# Shaping a nanobody interface against a bacterial Trm112 family protein

The starting design was a 125-residue nanobody (VHH) modelled against a bacterial Trm112 family protein. None of these binders was made or assayed, so every structure and every effect on binding is a prediction.

Target sequence: MSGLNPELLEILVCPDTRRSLKLADASLVERVNQFIRSGKVTNRGGQKVTEPVDGGLTPEGSGPQLFYPIREEIPVLLVEEGISLESLKD

Starting nanobody sequence: EVQLQASGGGFVQPGGSLRLSCAASGYTIGDDAMGWFRQAPGKEREFVSAIGPEGNDKTYYADSVKGRFTISRDNSKNTVYLQMNSLRAEDTATYYCAPLGAYFAQRRESAKKYWGQGTQVTVSS

Predicted complex (target, then binder):
Amino acid sequence: MSGLNPELLEILVCPDTRRSLKLADASLVERVNQFIRSGKVTNRGGQKVTEPVDGGLTPEGSGPQLFYPIREEIPVLLVEEGISLESLKD
Amino acid sequence: EVQLQASGGGFVQPGGSLRLSCAASGYTIGDDAMGWFRQAPGKEREFVSAIGPEGNDKTYYADSVKGRFTISRDNSKNTVYLQMNSLRAEDTATYYCAPLGAYFAQRRESAKKYWGQGTQVTVSS
């Protein structure tokens, strides 16, 4: 699969909340990966997330704070694979 | 249970037209970016067209179909359409509809529920 087409990103929405999406910045990606490496991430589908992510997409605006992994340039835009950022705590 | 059923395929001569429909149950088509995709034997599934969710009516087309195909949506019927005009032999494929996000993540197990059997379009003289 080729990389993300920027034009298609404009119509992608959070599969849970339907809000528009933006790329997660590097500091957020690293924070998520620190929790993943510590074995502390369970996605919305109840599965433990054990592989670090290459990036992520987050909904814009107010509302639930969610993170959808990007893996090998592929956005994983599925409700079950979303990560609640509010659930990430030391 | 999510079911996305594409229909309207058939045999047509080059230059002809077909209109595909994608009816959904267990899924609200207007809530998401929806797409049409196609797969010829021995090839990877490829992007054909996409339409944004209700309130964002932008449409996108693969270069190979631009000007010939038109995607549309009727949210009251929970249905997406693909009008295919000026059909060519290279348009021969099985056509599928799915959320655009499920296409990107199509190799993941949790995306498999969005893919139905598709509808065959065969364009030959």
């Amino acid at each position: 699969m080729s990389g993300l087409n920027p034009e298609l990103l404009e119509i992608l929405v959070c599969p849970d909340t339907r809000r528009s999406l933006k790329l997660a910045d590097a500091s957020l990606v690293e924070r998520v990966n620190q929790f993943i490496r510590s074995g502390k991430v369970t996605n919305r589908g109840g599965q433990k997330v054990t592989e670090p992510v290459d990036g992520g997409l987050t909904p814009e605006g107010s509302g639930p704070q969610l993170f959808y992994p990007i893996r090998e340039e592929i956005p994983v835009l599925l409700v079950e694979e979303g990560i609640s950022l509010e659930s990430l705590k030391d | 249970e999510v079911q996305l059923q594409a229909s309207g395929g058939g045999f047509v001569q080059p230059g002809g037209s077909l209109r595909l429909s994608c009816a959904a149950s267990g899924y609200t088509i207007g809530d998401d970016a929806m797409g049409w995709f196609r797969q010829a034997p021995g090839k990877e599934r490829e992007f054909v067209s996409a339409i944004g969710p209700e309130g964002n009516d932008k449409t996108y087309y693969a270069d190979s179909v631009k000007g010939r195909f038109t995607i549309s949506r009727d949210n009251s019927k929970n249905t997406v359409y693909l009008q295919m005009n000026s059909l060519r032999a290279e348009d021969t494929a099985t056509y599928y509809c799915a959320p655009l996000g499920a296409y990107f993540a199509q190799r993941r197990e949790s995306a498999k529920k969005y893919w139905g059997q598709g509808t065959q379009v065969t364009v030959s003289s």

Residues are numbered sequentially along each chain, not by an antibody scheme.

The nanobody used its framework and all three binding loops, CDR1 to CDR3. Framework Tyr60 lay against the target helix bearing Glu7, Leu8, Glu10 and Ile11. In CDR3, Leu100 and Phe104 covered the target's Leu8 and Leu12, while the loop continued over its Val76 and Leu78. Salt bridges joined binder Asp32 to target Arg18, binder Lys58 to target Glu10, and binder Arg108 and Lys113 to target Glu81 and Glu80, respectively.

Each design was built from the running best, initially this starting sequence, and compared with it.

## The acidic patch and the helix edge

The first replacement was Arg108Asn in CDR3. The arginine had rested on target Val76 and formed a salt bridge with Glu81, although it lay near the target's positively charged Arg71. The change was predicted to be very harmful. Asparagine hardly reached Val76 or Glu81, and binder Ala111 lost contact with target Leu78. The shorter side chain probably left too much surface uncovered.

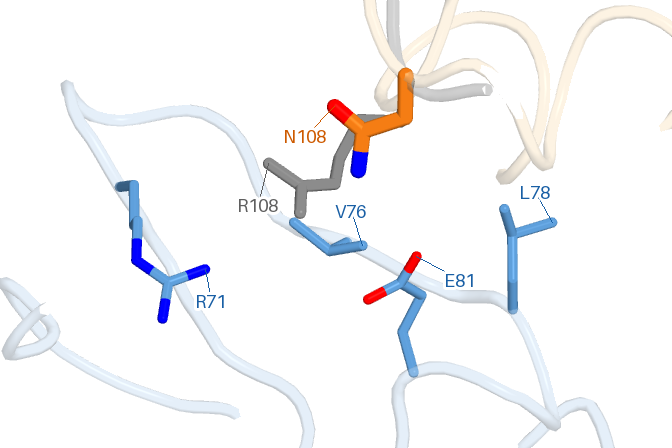
Arg108Asn near target Arg71, Val76, Leu78 and Glu81, with the old side chain gray, the new one orange and target residues blue. Each close-up shows one of several predicted models, with close polar atoms joined by dashes; the text follows the consensus of the predictions, so the two can differ.

Asn56Phe/Ala111Val changed a CDR2 asparagine that grazed target Glu10 and Ile11, and a CDR3 alanine that sat against target Leu78. The pair was predicted to be very harmful. Phe56 settled onto the target's Ile11, Val13 and Arg18, but Val111 only brushed the surface. Contacts shifted elsewhere too, with binder Ala33 leaving target Ile11 and binder Tyr60 losing a hydrogen bond. The rearrangement may have cost more than it gained, though neither replacement could be blamed alone.

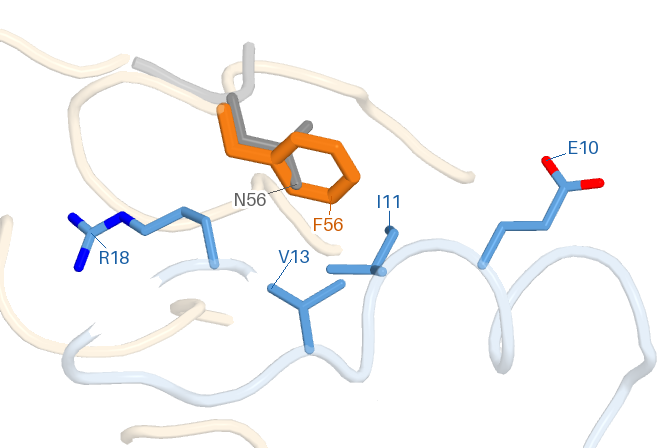
Asn56Phe near target Glu10, Ile11, Val13 and Arg18, with the old binder laid onto the new pose.

Binder Ser110, in CDR3, hydrogen-bonded to target Glu81. Its replacement in Ser110Tyr was predicted to do great harm. The variant could not be placed reliably on the target, so its contacts were unknown. An aromatic ring may simply have been too large for this polar site.

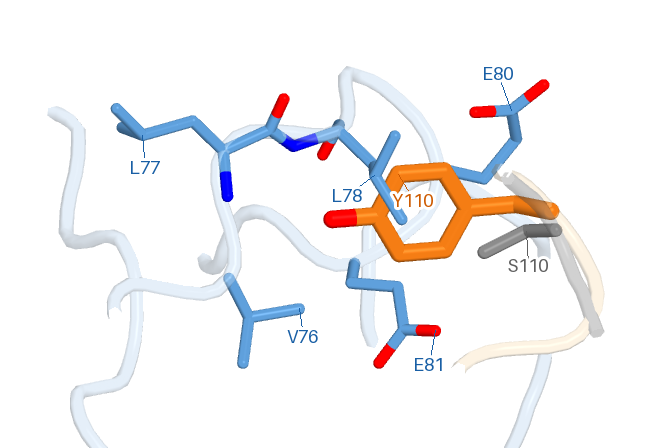
Ser110Tyr laid onto the earlier design's pose, near target Leu78, Glu80 and Glu81.

Lys113Asn replaced the CDR3 lysine that paired with target Glu80. The predicted effect was strongly harmful. Asn113 made no lasting contact, and binder Arg108 lost its packing against target Glu81. Asparagine presumably lacked both the reach and the charge to engage this acidic patch.

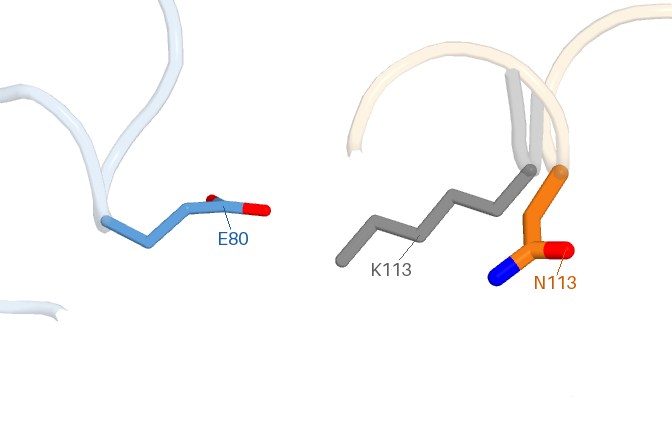
Lys113Asn beside target Glu80.

Ala33Pro/Gly52Asp altered two binder residues near target Ile11: the CDR1 alanine lay against it, and the CDR2 glycine skimmed it. Together they were predicted to be very harmful, and no dependable binding arrangement emerged. Proline could have distorted the backbone, or aspartate could have put a charge against a hydrophobic side chain, but the effects were not separated.

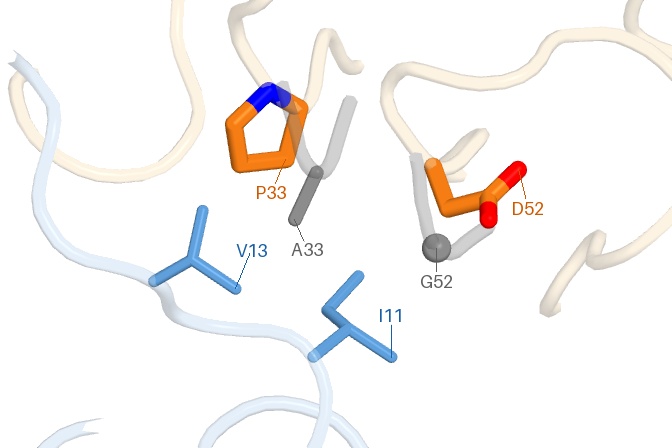
Ala33Pro/Gly52Asp near target Ile11 and Val13.

Arg108Lys exchanged one positive side chain for another where the binder met target Val76 and Glu81. It was predicted to be harmful. Lysine still touched both and remained near target Arg71, but it formed no salt bridge. Binder Phe47 and Phe104 also lost contact with target Leu8. Charge alone seemed insufficient here, perhaps because lysine lacks arginine's broad, flat end.

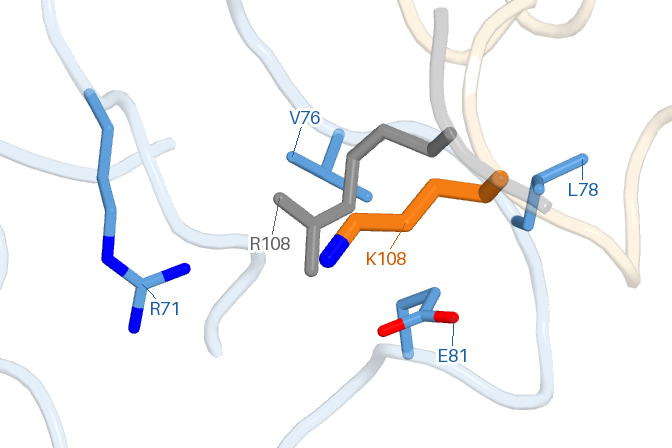
Arg108Lys among target Arg71, Val76, Leu78 and Glu81.

Ser110Asn put an amide in place of the binder hydroxyl that bonded to target Glu81. This replacement was predicted to be helpful, and the design became the running best. Asn110 kept the hydrogen bond and also lay against target Glu80, suggesting that a little more reach suited the site. Elsewhere, binder Pro53 gained packing on target Ile11, while binder Arg108 and Tyr114 lost theirs on target Glu81 and Leu78, respectively.

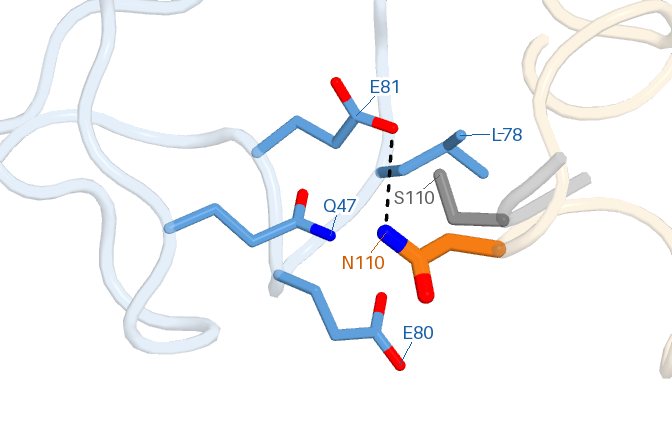
Ser110Asn near target Gln47, Leu78, Glu80 and Glu81.

## The hydrophobic centre and its polar rim

With Asn110 carried forward, the next design was Asn56Tyr/Phe104Ser. Binder Asn56 now hydrogen-bonded to the backbone of target Glu10, and Phe104 covered target Leu8, Leu12 and Pro75. The combination was predicted to be very harmful. Tyr56 found no steady partner, while Ser104 touched target Leu4 and bonded to the backbone of Pro75. Losing hydrophobic cover over Leu12 was a plausible cost, but so was losing the bond from position 56.

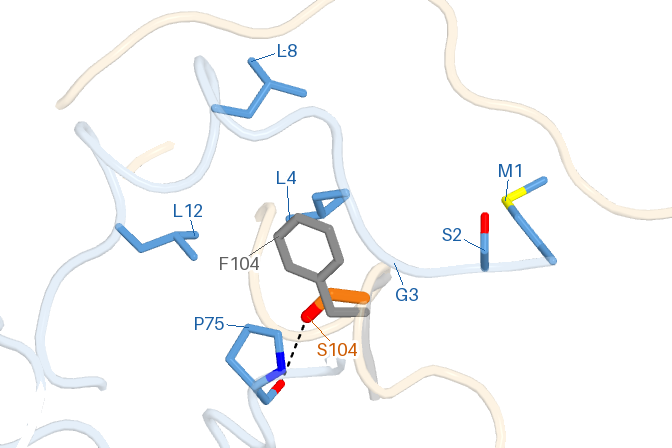
Phe104Ser near target Leu4, Leu8, Leu12 and Pro75.

Gly101Glu/Lys113Arg changed a CDR3 glycine in faint contact with target Leu12 and Leu77, along with the lysine paired with target Glu80. The prediction was strongly harmful, with no trustworthy placement of the binder. Glutamate may have been poorly suited to those leucines, or arginine may have fitted the salt bridge badly. This design could not distinguish the two.

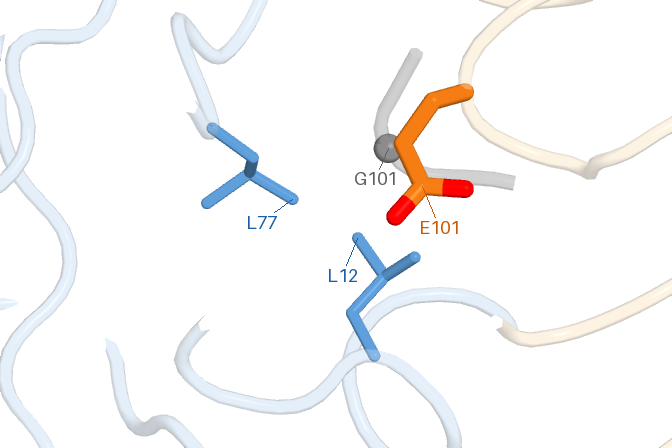
Gly101Glu beside target Leu12 and Leu77.

Binder Asn110 touched target Glu80 and hydrogen-bonded to Glu81. Asn110Asp, which kept nearly the same shape while adding a negative charge, was predicted to be very harmful. The resulting complex was too uncertain to read contacts from. Repulsion by the two glutamates was the likely cause, and the series suggested that position 110 needed a compact, polar, uncharged side chain.

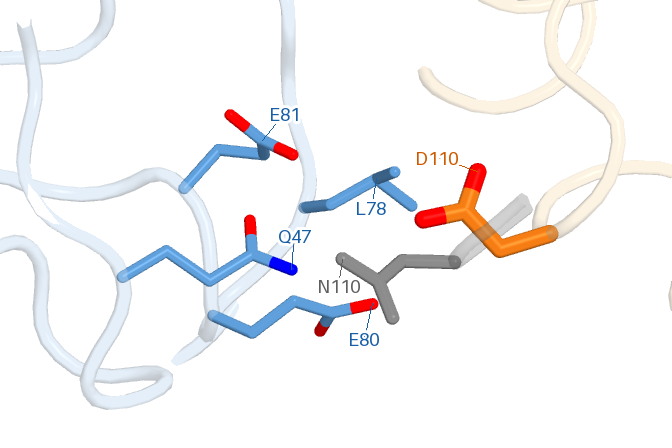
Asn110Asp near target Gln47, Leu78, Glu80 and Glu81.

In CDR1, Asp32Trp replaced the aspartate that formed a salt bridge with target Arg18. A large harmful effect was predicted. Tryptophan spread over the target's Val13, Pro15 and Arg18, and binder Asn110 gained a hydrogen bond to target Glu80. These additions apparently did not make up for leaving Arg18 without an acidic partner.

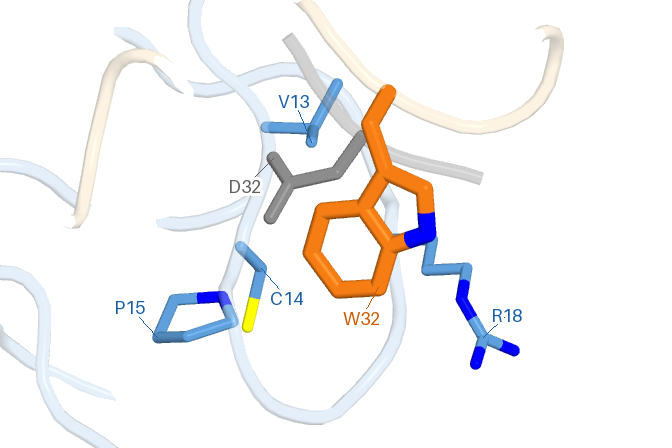
Asp32Trp near target Val13, Cys14, Pro15 and Arg18.

Leu100Phe enlarged the CDR3 residue nestled among target Leu8, Ile11 and Leu12. It was predicted to be very harmful. Phenylalanine touched the same residues, but binder Asp32 lost its salt bridge, and binder Pro53 and Phe104 lost contact with target Ile11 and Leu8, respectively. The rigid ring may have wedged neighbouring parts of the interface apart.

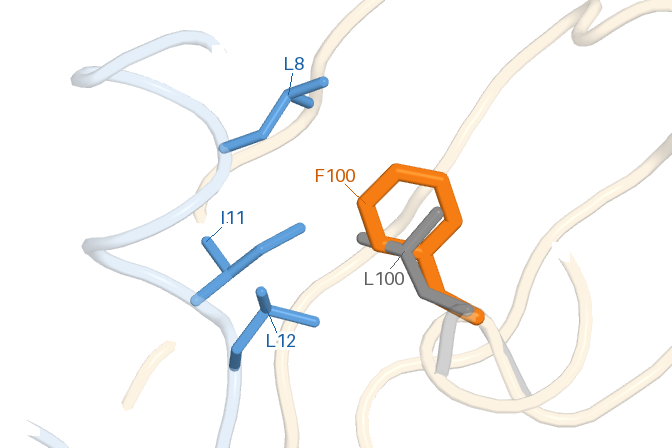
Leu100Phe against target Leu8, Ile11 and Leu12.

Gly52Arg added a long side chain where CDR2 had only skimmed target Ile11. The design was predicted to be harmful. Arg52 lay on Ile11 and bonded to the backbone of target Glu10, while binder Pro53 and Asn56 lost the equivalent contacts. The salt bridge to target Arg18 also passed from binder Asp32 to Asp31. Arginine seemed largely to displace existing interactions, although the contacts did not clearly explain the loss.

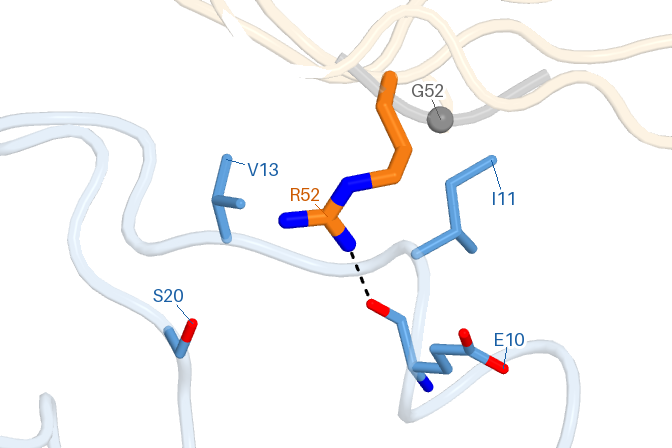
Gly52Arg near target Glu10, Ile11, Val13 and Ser20.

## CDR3 and the target surface beneath it

In the running best, binder Arg108 lay over target Val76 and Leu78 and paired with Glu81, still close to Arg71. Arg108Tyr was predicted to be harmless but brought no gain, so it was not kept. Tyrosine rested on Val76, Leu78 and Glu81, with neither the salt bridge nor the nearby like charge. Set beside asparagine and lysine, this suggested that a large side chain with a flat face mattered more than charge.

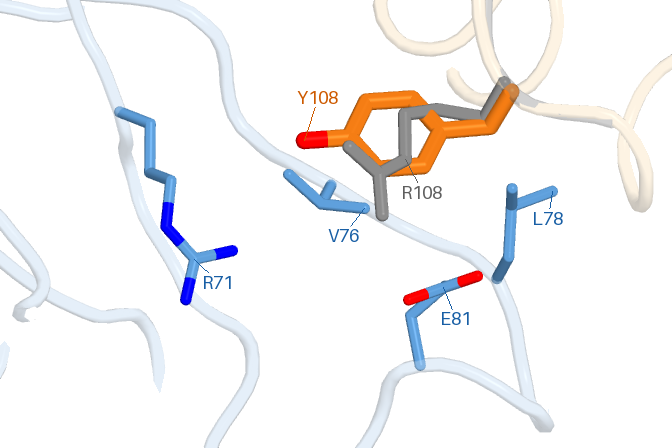
Arg108Tyr near target Arg71, Val76, Leu78 and Glu81.

Arg107Gln changed the adjacent binder residue, which had no persistent contact with the target. Its predicted effect was neutral, and the running best retained arginine. Glutamine found no partner either, which probably explained why the exchange mattered so little in this design.

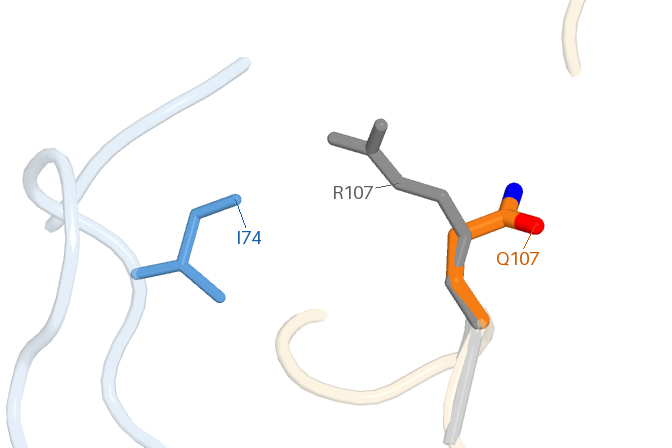
Arg107Gln near target Ile74.

Gly101Arg replaced the binder glycine that lightly touched target Leu12 and Leu77. It was predicted to be helpful and joined Asn110 in the running best. Arg101 lay against target Pro15 and Leu77 and hydrogen-bonded to the Leu77 backbone. Its flexible hydrocarbon stem and polar tip probably suited a hydrophobic surface with an accessible backbone group. Meanwhile, binder Asp31 took over from Asp32 in pairing with target Arg18, and binder Asn56 lost its bond to target Glu10.

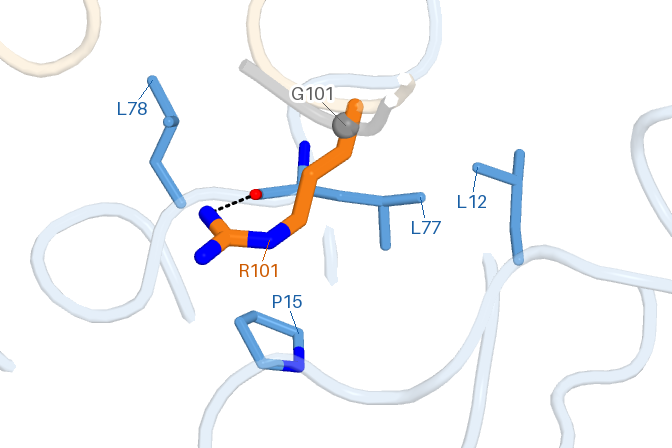
Gly101Arg near target Leu12, Pro15, Leu77 and Leu78.

Arg101Trp then exchanged that arginine, with its contacts to target Pro15 and Leu77, for a fused aromatic ring. The replacement was predicted to be very harmful, and no reliable bound structure was obtained. Bulk alone was therefore unlikely to explain arginine's benefit, and tryptophan may have been too wide and rigid to follow the same path.

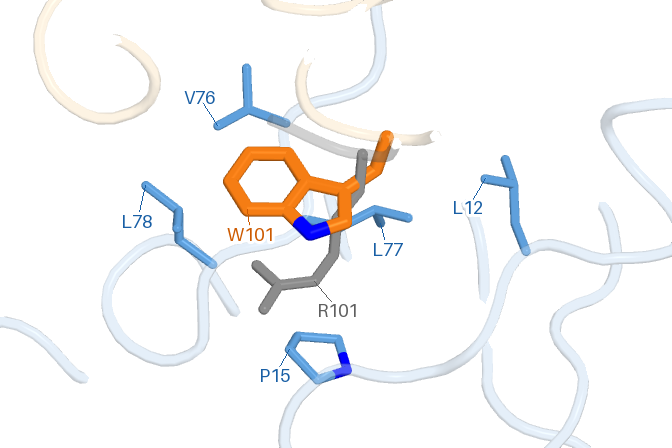
Arg101Trp near target Leu12, Pro15, Val76, Leu77 and Leu78.

Leu100Pro returned to the binder leucine seated among target Leu8, Ile11 and Leu12. The predicted effect was harmful. Proline reached only Leu12, binder Pro53 and Tyr60 both lost contact with Ile11, and Tyr60 lost its bond to the backbone of target Glu7. New contacts from binder Asn56 and Lys58 to target Glu10 apparently did not compensate. Together with the phenylalanine result, this suggested a site closely matched to leucine.

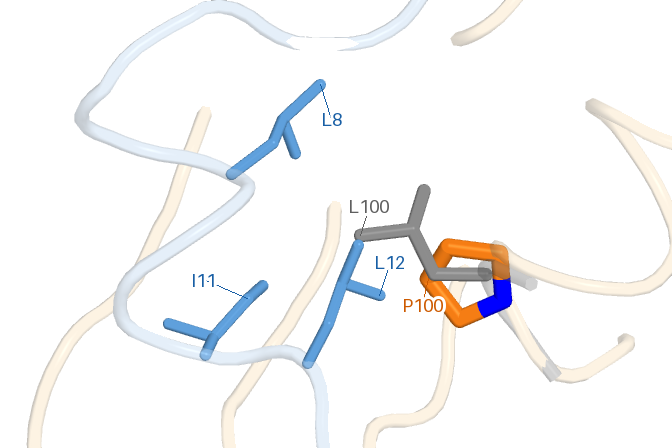
Leu100Pro against target Leu8, Ile11 and Leu12.

Phe104Leu/Arg108Tyr changed the binder phenylalanine over target Leu8, Leu12 and Pro75, and the arginine that engaged target Val76, Leu78 and Glu81. The pair was predicted to be helpful and was carried into the running best. Leu104 kept contact with Leu12 and Pro75, while Tyr108 covered target Ile74, Val76 and Leu78. Binder Arg107, previously unengaged, now touched Ile74 and formed a salt bridge with target Glu72. The loop may have settled more favorably against this stretch of the target. Arg108Tyr alone had been neutral before Arg101 was present, and Phe104Leu was never tried alone, so neither could take sole credit.

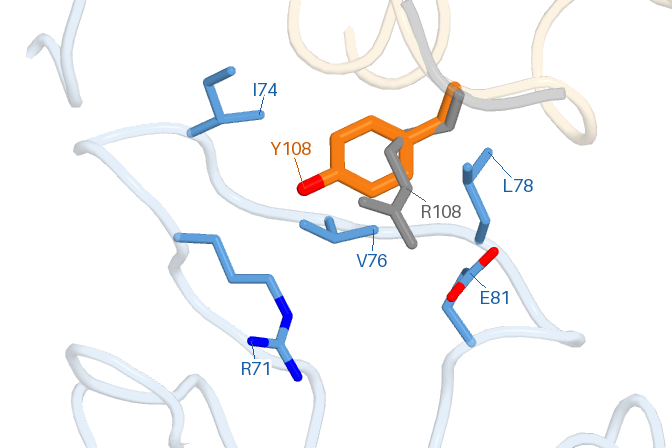
Arg108Tyr near target Arg71, Ile74, Val76, Leu78 and Glu81.

## The whole interface

The best design overall carried Gly101Arg/Phe104Leu/Arg108Tyr/Ser110Asn, all in CDR3. Relative to the starting design, these replacements together were predicted to be very helpful, and the interface was modelled with confidence.

Final nanobody sequence: EVQLQASGGGFVQPGGSLRLSCAASGYTIGDDAMGWFRQAPGKEREFVSAIGPEGNDKTYYADSVKGRFTISRDNSKNTVYLQMNSLRAEDTATYYCAPLRAYLAQRYENAKKYWGQGTQVTVSS

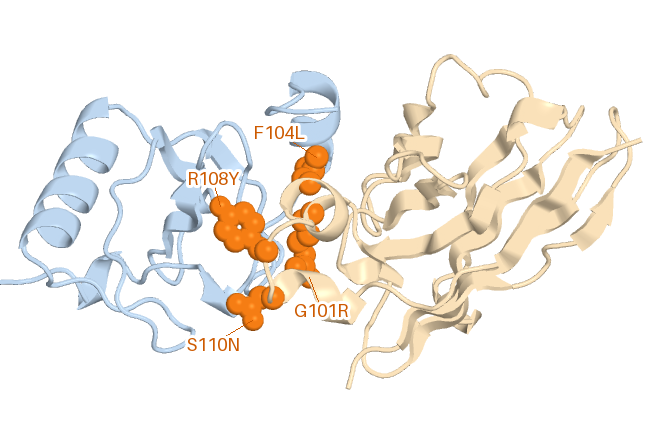
The whole final complex, with the target pale blue, the binder pale orange and side chains that differ from the start shown as orange spheres.

The predictions favored a binder that covered the target's hydrophobic surface with closely fitted side chains. Around target Leu8, Ile11 and Leu12, that meant leucine at binder position 100, supported by Tyr60, Ala33 and Pro53. A hydrophobic residue at 104 covered target Leu12 and Pro75, and a large, flat-faced residue at 108 covered target Val76 and Leu78. Leucine and tyrosine were the best pairing tried there. At binder position 101, arginine offered both packing and a hydrogen bond to the target backbone.

Around that centre, the predictions favored complementary polar groups: a CDR1 aspartate for target Arg18, Lys58 for target Glu10, Lys113 for target Glu80 and, in the final arrangement, Arg107 for target Glu72. Binder position 110 did best with uncharged asparagine beside target Glu80 and Glu81.

The predictions argued against aromatic bulk at binder positions 32, 100, 101 and 110, negative charge at 110, proline at 100, arginine at 52, lysine at 108, and shortening 108 or 113 to asparagine. Extra contacts were no guarantee of better predicted binding, especially when a larger side chain gained them by disturbing its neighbours.